Side-chain replacements in a nanobody against a hexapod DDE Tnp4 domain-containing protein

The site on this DDE Tnp4 domain-containing protein from Hexapoda poses a problem of mixed chemistry. A helix and nearby loops present aliphatic and aromatic side chains alongside charged ones, so a binder must cover nonpolar surface while accommodating charges of both signs. All structures here are computed, and computation rather than experiment also decides whether a replacement strengthens binding, weakens it or leaves it alone.

Target sequence: MHGVVKSTVCRSVNAVLDVIIDHLFQEIVRFPEDCSNLAIDFLRLGGFPFVCGCVDGTLINIDAPRENESHFVDRYGNHSINTLMICGPDMNFFCVNPNWPGATHDARVLRNTIICKRFDEGWRPFPDAVILGDSGYGASDWLIPPVFNNPNNEAERRFNKHHKKTRRLIECAYGILKERFPCLNHLRLQPKKSREGHPRLRRTA

Starting nanobody (VHH) sequence: QVQLQESGGGLVQAGGSLRLSCAASGSDISNLPMGWYRQAPGKQREFVAISYKGRTLYAGSVKGRFTISRDNAKNTVYLQMNSLEPEDTAVYYCNVYEGPEEYWGQGTQVTVSA

Predicted starting complex, target first:
């Protein structure tokens, strides 16, 4: 792609980052130092063992950008940013990546994250940890999508049930986030360079 | 439904070993997550170990000293506890996760004397 396209993408991403920094971060976004309770917390919530997080993308609608508009047209015909998040069992976030235009597929967004590189290299928050994703992600030894599209026995149905129930957390986390910050349903982008001050998103009790 | 019975607790000197057993009845536990928890006096119940389909996970405080294992033919899970310290004194409970439901045993007392 051309240098003009890269410049326009950077401005749009920075604008989304400014909004996310200003409105979304209530806590430090990372895996905890001691992750041994993550697996138990997820198991109690949804029945799927050895989970350390749930991953999904959400499309954040934006105004049509002045340049390279087609890069931001998502599969629904809206202009958006594809934002990838990994959430924990308390609907807290371990990863937030709003760096890609809405036309970008979720699997490609994930593949270009530092977390994906660490997991591919063998790092885990605890041994044998897995992340649950939806069917749009490829399966691997650490990323578990729903694997039984047409389950034929009770074990496969139970897998799907536990997978779906456990992943409901990230759907709820996105919903709560957008309810608290309605601007995330449709961002009005402004061409501004400086928002390096970082209001942390505070978790409300 | 599932009924769990712990055994093997007792009094042991620091540095010693004990092996706890948890026999399950009323359901086959071979493909279910099963774990051990403990509760010291005045403290909340805390995670010790869990086993699921050949995978194990341990709390940091017991890692390297405790080993969870299973005998599926006997429908039983074990906790081998080595290098015991007085801080390991607690009532130890086993549990099983069947879906999001948890079933608990009655607990067995482990007391580690200095």
């Amino acid at each position: 792609m051309h240098g003009v396209v890269k410049s326009t993408v950077c401005r749009s991403v920075n604008a989304v980052l400014d909004v996310i920094i200003d409105h979304l971060f209530q806590e430090i976004v990372r895996f905890p130092e001691d992750c041994s309770n993550l697996a138990i917390d997820f198991l109690r919530l949804g029945g799927f063992p050895f989970v350390c997080g749930c991953v999904d993308g959400t499309l954040i609608n934006i105004d049509a950008p002045r340049e390279n508009e087609s890069h931001f047209v998502d599969r629904y015909g809206n202009h958006s940013i594809n934002t990838l998040m990994i959430c924990g069992p308390d609907m807290n976030f371990f990863c937030v990546n709003p760096n890609w235009p809405g036309a970008t597929h979720d699997a490609r967004v994930l593949r270009n994250t530092i977390i994906c590189k660490r997991f591919d290299e063998g790092w885990r928050p605890f041994p044998d940890a897995v992340i649950l994703g939806d069917s749009g992600y490829g399966a691997s030894d650490w990323l578990i999508p729903p694997v039984f599209n047409n389950p034929n026995n009770e074990a496969e149905r139970r897998f799907n049930k536990h997978h779906k129930k456990t992943r409901r957390l990230i759907e709820c986390a996105y919903g709560i986030l957008k309810e608290r910050f309605p601007c995330l349903n449709h961002l009005r982008l402004q061409p501004k360079k400086s928002r390096e001050g970082h209001p942390r998103l505070r978790r409300t009790a | 439904q599932v009924q769990l019975q712990e055994s093997g607790g007792g009094l042991v000197q620091a540095g010693g070993s004990l092996r706890l057993s948890c026999a399950a009845s009323g359901s086959d536990i071979s493909n279910l997550p099963m774990g051990w928890y403990r509760q010291a006096p005045g403290k909340q119940r805390e995670f010790v170990a869990i086993s699921y389909k050949g995978r194990t996970l341990y709390a940091g405080s017991v890692k390297g000293r405790f080993t969870i294992s299973r005998d599926n033919a006997k429908n039983t899970v074990y906790l081998q506890m080595n290098s015991l310290e007085p801080e390991d004194t607690a009532v130890y409970y086993c549990n099983v996760y069947e879906g999001p439901e948890e079933y608990w045993g009655q607990g067995t007392q482990v007391t580690v004397s200095a």

Numbering runs sequentially along each chain and follows no antibody scheme. All replacements are in the nanobody, and each mutant is compared with the reference, the best design up to that point.

R55W, in CDR2, is predicted to impair binding severely. The nanobody's Arg55 lies against the target's Phe50 and Asp128, whereas the tryptophan mutant has no reliably modelled complex. Arginine offers a flexible hydrocarbon stem to the ring and a positive tip near the acid, a combination that a rigid, neutral indole probably cannot reproduce.

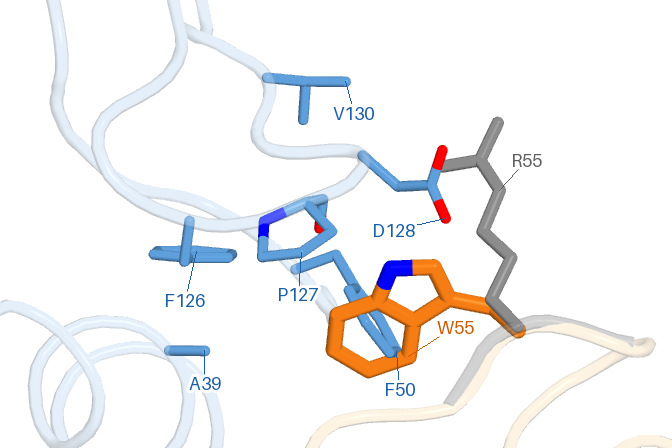
R55W laid onto the reference pose near target Phe50, Phe126 and Asp128, with the old side chain gray, the new one orange and target residues blue. Only one of the repeated predictions is pictured each time, with dashes for its possible hydrogen bonds; only those that persist from model to model count as bonds in the text.

The CDR2 mutant K53G is expected to be a much weaker binder. Lys53 makes no persistent contact with the target, yet with glycine the nanobody cannot be placed with confidence. The contacts do not explain this result.

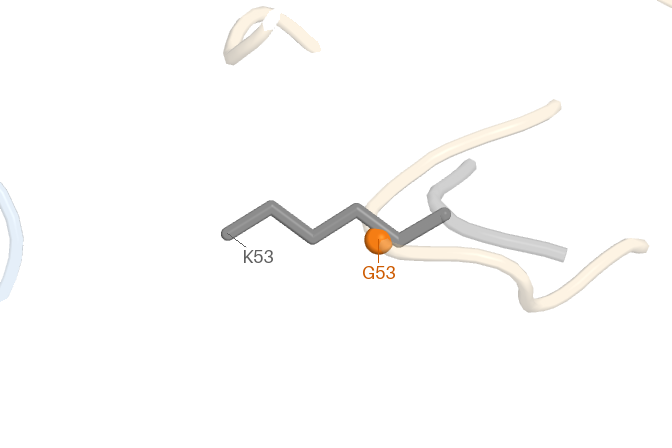
K53G, with no target residue close enough to be drawn.

With R55P, predicted binding falls sharply. The contacts of Arg55 with the target's Phe50 and Asp128 give way to an uncertain binding mode. Like tryptophan, proline lacks the charge and flexible reach of arginine, and it may also distort the CDR2 backbone.

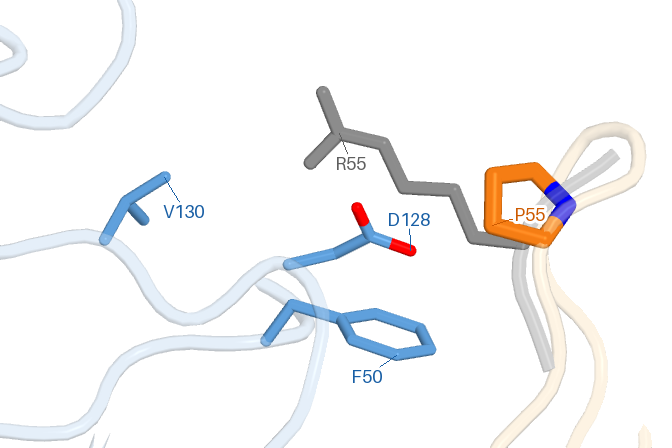
R55P laid onto the reference pose, with target Phe50, Asp128 and Val130.

L32Y, in CDR1, is predicted to improve binding. Leu32 has no consistent partner on the target, while tyrosine reaches the target's Arg158. Aromatic rings associate well with both the stem and the guanidinium group of arginine, which plausibly accounts for the gain. This mutant becomes the reference.

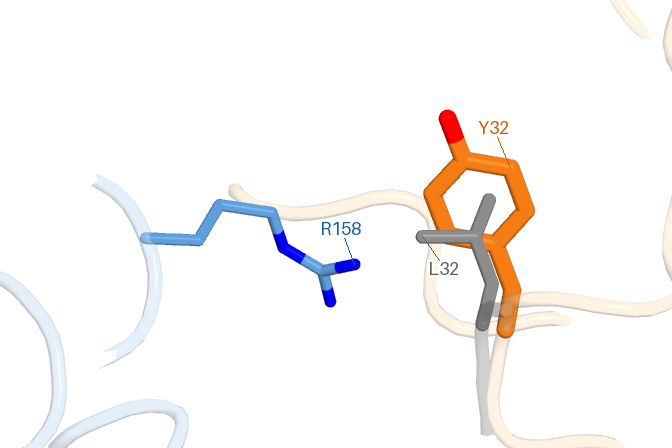
L32Y, with target Arg158.

The CDR3 replacement E102W is expected to give a far weaker binder. Glu102 forms a salt bridge with Arg44 on the target helix, and the mutant adopts no dependable orientation. Although tryptophan can stack against arginine, it apparently cannot substitute for the charge pair here.

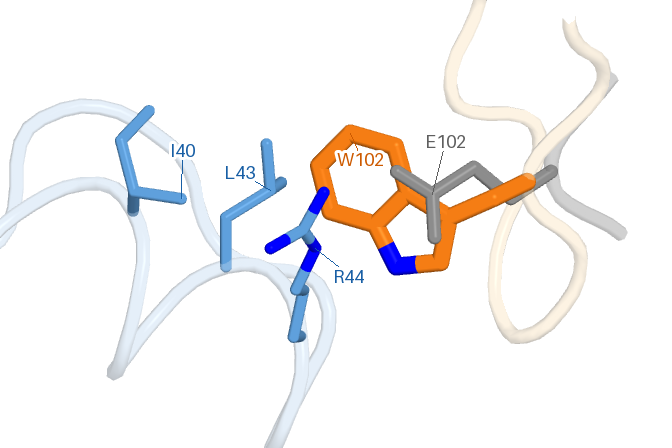
E102W laid onto the reference pose, with target Ile40, Leu43 and Arg44.

Y32D is predicted to impair binding greatly. Tyr32 rests against the target's Arg158, but aspartate yields no credible complex. An acid might seem a natural partner for arginine, yet this one may be too short to reach it and too costly to strip of water.

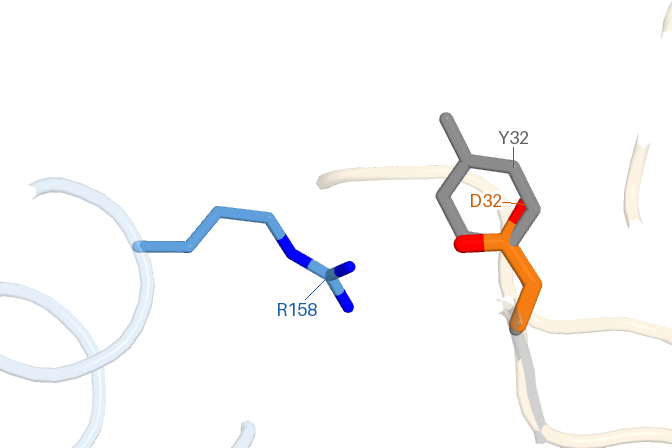
Y32D laid onto the reference pose, with target Arg158.

Y97D, in CDR3, is expected to make the nanobody a much weaker binder. Tyr97 covers the target's Leu43 and Gly47, and the mutant's placement is unresolved. Aspartate removes the ring and would bring a charge against largely nonpolar surface, both likely penalties.

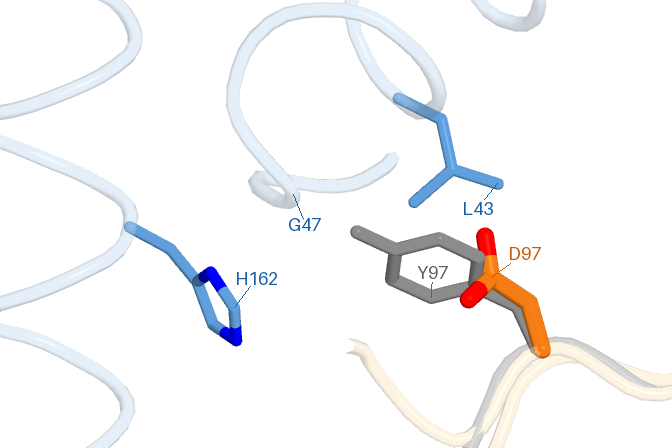
Y97D laid onto the reference pose, with target Leu43, Gly47 and His162.

For Y97T, the prediction is a large loss of binding. No trustworthy interface replaces the one in which Tyr97 meets the target's Leu43 and Gly47. Threonine is neutral and retains a hydroxyl, so unwanted charge cannot be the only hazard at this position. Its short reach is a possible cause.

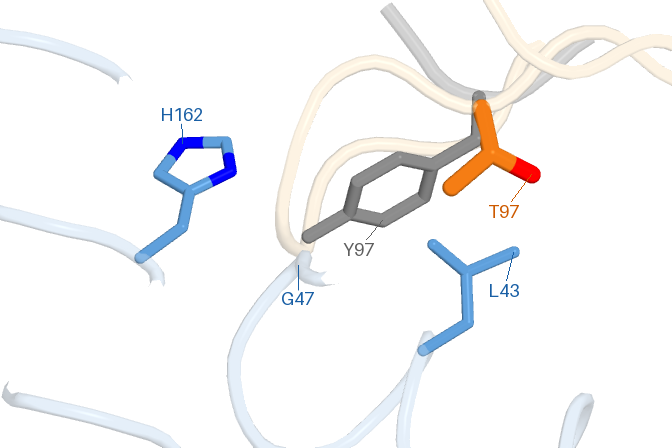
Y97T, with target Leu43, Gly47 and His162.

L57Y, in CDR2, is predicted to impair binding markedly. In the reference, Leu57 fits among the target's Ser36, Phe50 and Phe126, whereas tyrosine leaves the complex poorly defined. The longer, rigid side chain may crowd this hydrophobic niche.

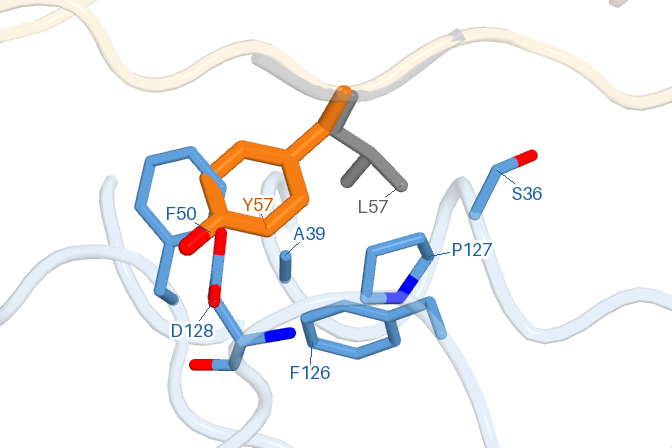
L57Y laid onto the reference pose, with target Ser36, Phe50 and Phe126.

The L57F mutant is also expected to be a far weaker binder. The fit of Leu57 against the target's Ser36, Phe50 and Phe126 has no reliable counterpart in the mutant. Because phenylalanine lacks the hydroxyl of tyrosine, the shared difficulty is probably the size and shape of the ring.

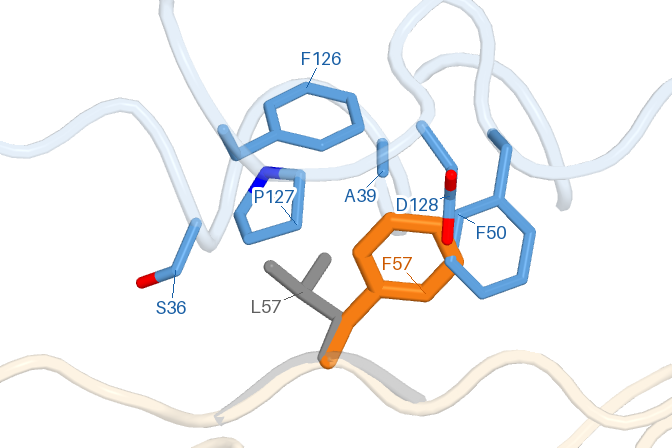
L57F laid onto the reference pose, with target Ser36, Phe50 and Phe126.

Y97I is predicted to weaken binding drastically. With isoleucine in place of the ring that lies over the target's Leu43 and Gly47, no convincing arrangement of the partners emerges. Hydrophobicity alone seems insufficient, and a flat side chain may suit this surface better than a branched one.

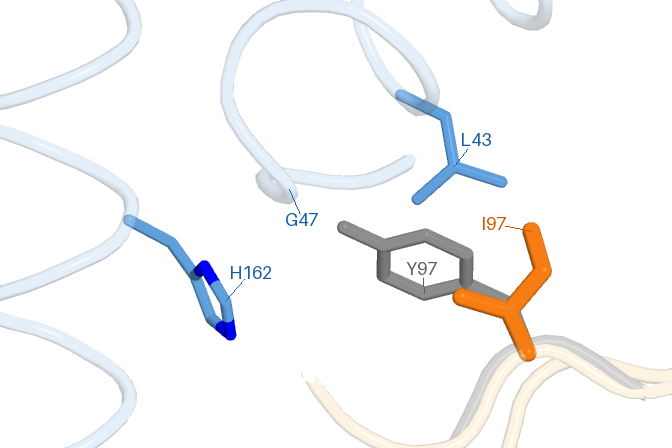
Y97I laid onto the reference pose, with target Leu43, Gly47 and His162.

The CDR2 mutant Y52H is expected to be a stronger binder. Tyrosine and histidine both sit against the target's Pro49 and Phe50, so the contacts alone do not explain the gain. The smaller imidazole may simply settle more easily against this loop. His52 joins Tyr32 in the reference.

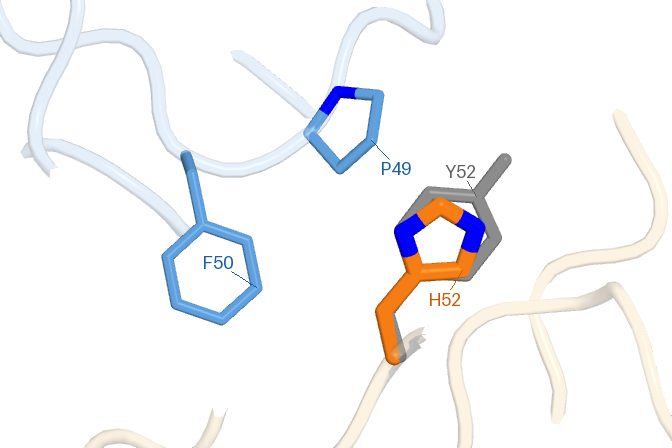
Y52H, with target Pro49 and Phe50.

K53G, made in this new background, is predicted to leave binding essentially unchanged. Neither lysine nor glycine engages the target consistently, although the mutant loses a hydrogen bond from Tyr97 to the backbone of the target's Leu43. The contrast with the earlier K53G suggests that its effect depends on context, or that the first prediction is unreliable. The reference keeps Lys53.

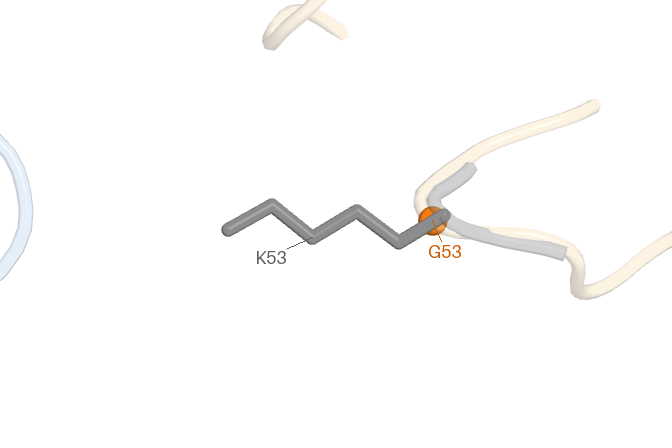
K53G, shown without target residues because none lies close enough.

R55W, also repeated in this background, is expected to give a much weaker binder. Arg55 still adjoins the target's Phe50 and Asp128, and tryptophan again prevents a well-defined complex. Agreement across backgrounds supports the inference that this position benefits from arginine's charge, flexibility or both.

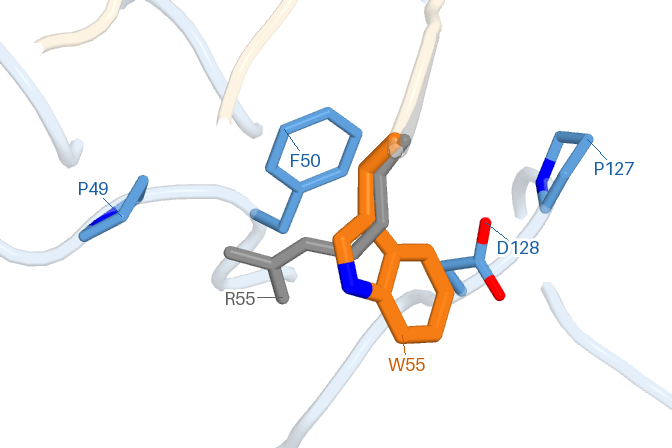
R55W laid onto the reference pose, with target Pro49, Phe50, Pro127 and Asp128.

Y97P is predicted to impair binding profoundly. In the current reference, Tyr97 touches the target's Leu43 and Gly47 and hydrogen-bonds to the Leu43 backbone, while the proline mutant cannot be positioned reliably. Proline removes the aromatic face and may also disturb the base of CDR3.

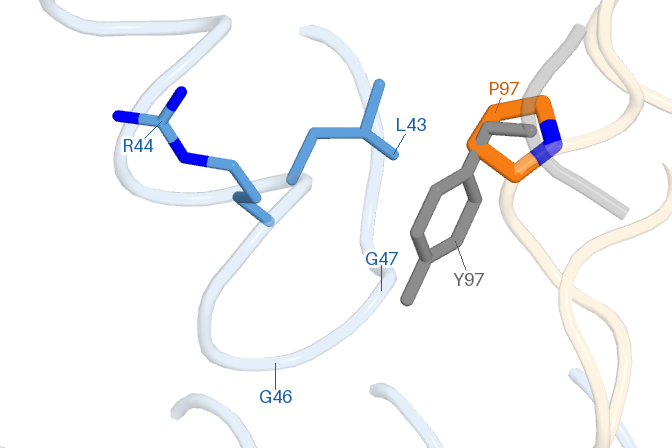
Y97P, with target Leu43, Arg44, Gly46 and Gly47.

The Y97W mutant is expected to be a weaker binder, though the loss is less extreme. Tryptophan keeps contact with the target's Leu43 and reaches Arg44, but gives up Gly47 and the backbone hydrogen bond. The nanobody's framework Tyr37 also loses contact with Arg44. An aromatic ring appears to sustain the interface, but the bulky indole may displace its neighbors.

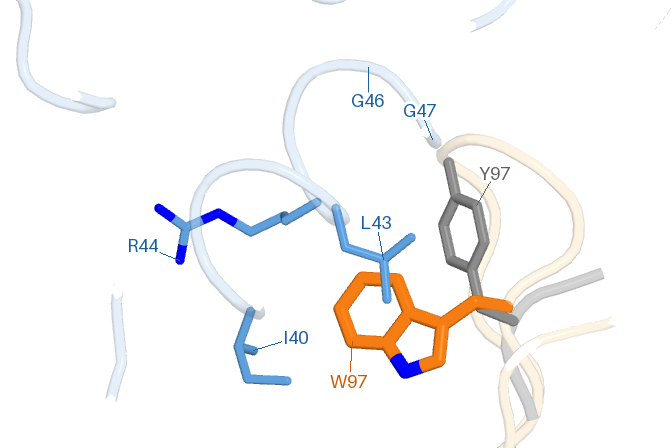
Y97W, with target Ile40, Leu43, Arg44 and Gly47.

Y97H is predicted to improve binding. Histidine stays against the target's Leu43 while relinquishing Gly47 and the hydrogen bond, and Tyr37 again parts from Arg44. In exchange, the nanobody's Pro100 meets the target's Gly46 and Gly47, and Glu102 lies more closely along Arg44. The compact ring may let CDR3 approach the target, and the hydrogen bond seems dispensable. This replacement is retained.

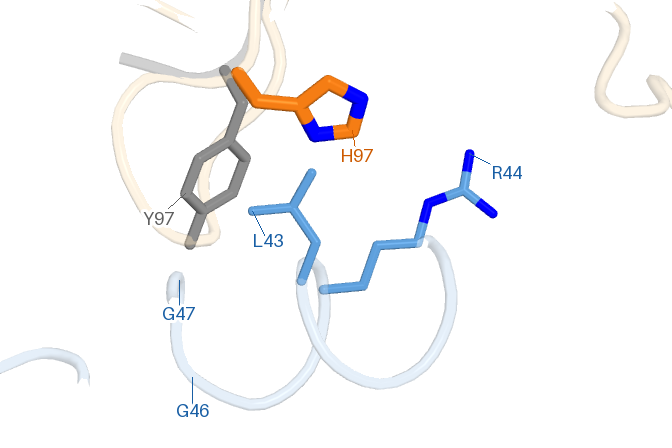
Y97H, with target Leu43, Arg44, Gly46 and Gly47.

The best design combines L32Y, Y52H and Y97H. It is expected to be a far stronger binder than the starting nanobody, and its interface is modelled with confidence.

Final sequence: QVQLQESGGGLVQAGGSLRLSCAASGSDISNYPMGWYRQAPGKQREFVAISHKGRTLYAGSVKGRFTISRDNAKNTVYLQMNSLEPEDTAVYYCNVHEGPEEYWGQGTQVTVSA

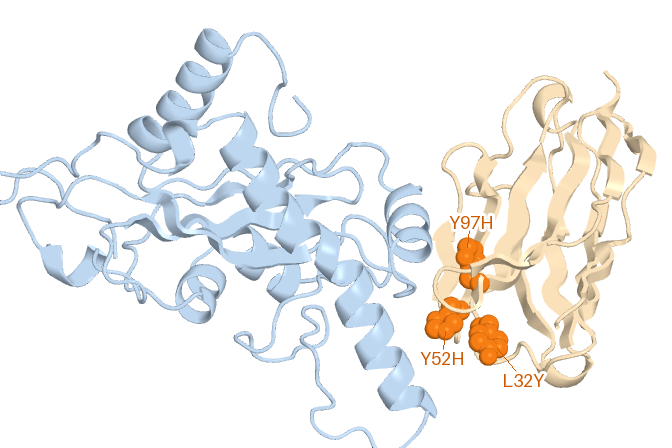
The final complex, with the target pale blue, the nanobody pale orange and the side chains that differ from the start as orange spheres.

The predictions favor a binder that covers the target's nonpolar surface with closely fitting side chains and complements the charges beside it. On the helix, Ile40 is met by the nanobody's Tyr37, Phe47 and Ile50, none of which is varied here. Leu43 is met by Pro33 and a compact aromatic ring at position 97, preferably histidine, while Arg44 pairs with the acid of Glu102. In the target loops, Gly46 and Gly47 receive Pro100, Pro49 and Phe50 suit histidine at 52, Phe50 and Asp128 suit arginine at 55, and Phe50 and Phe126 suit leucine at 57. Tyrosine is favored at 32, although its contact with the target's Arg158 is not evident in the final model.

The predictions argue against tryptophan at nanobody positions 55, 97 and 102, tyrosine or phenylalanine at 57, proline at 55 or 97, aspartate at 32 or 97, and branched threonine or isoleucine at 97. Within the core of this interface, added bulk consistently lowers predicted binding, while the gains come from smaller rings that remain aromatic.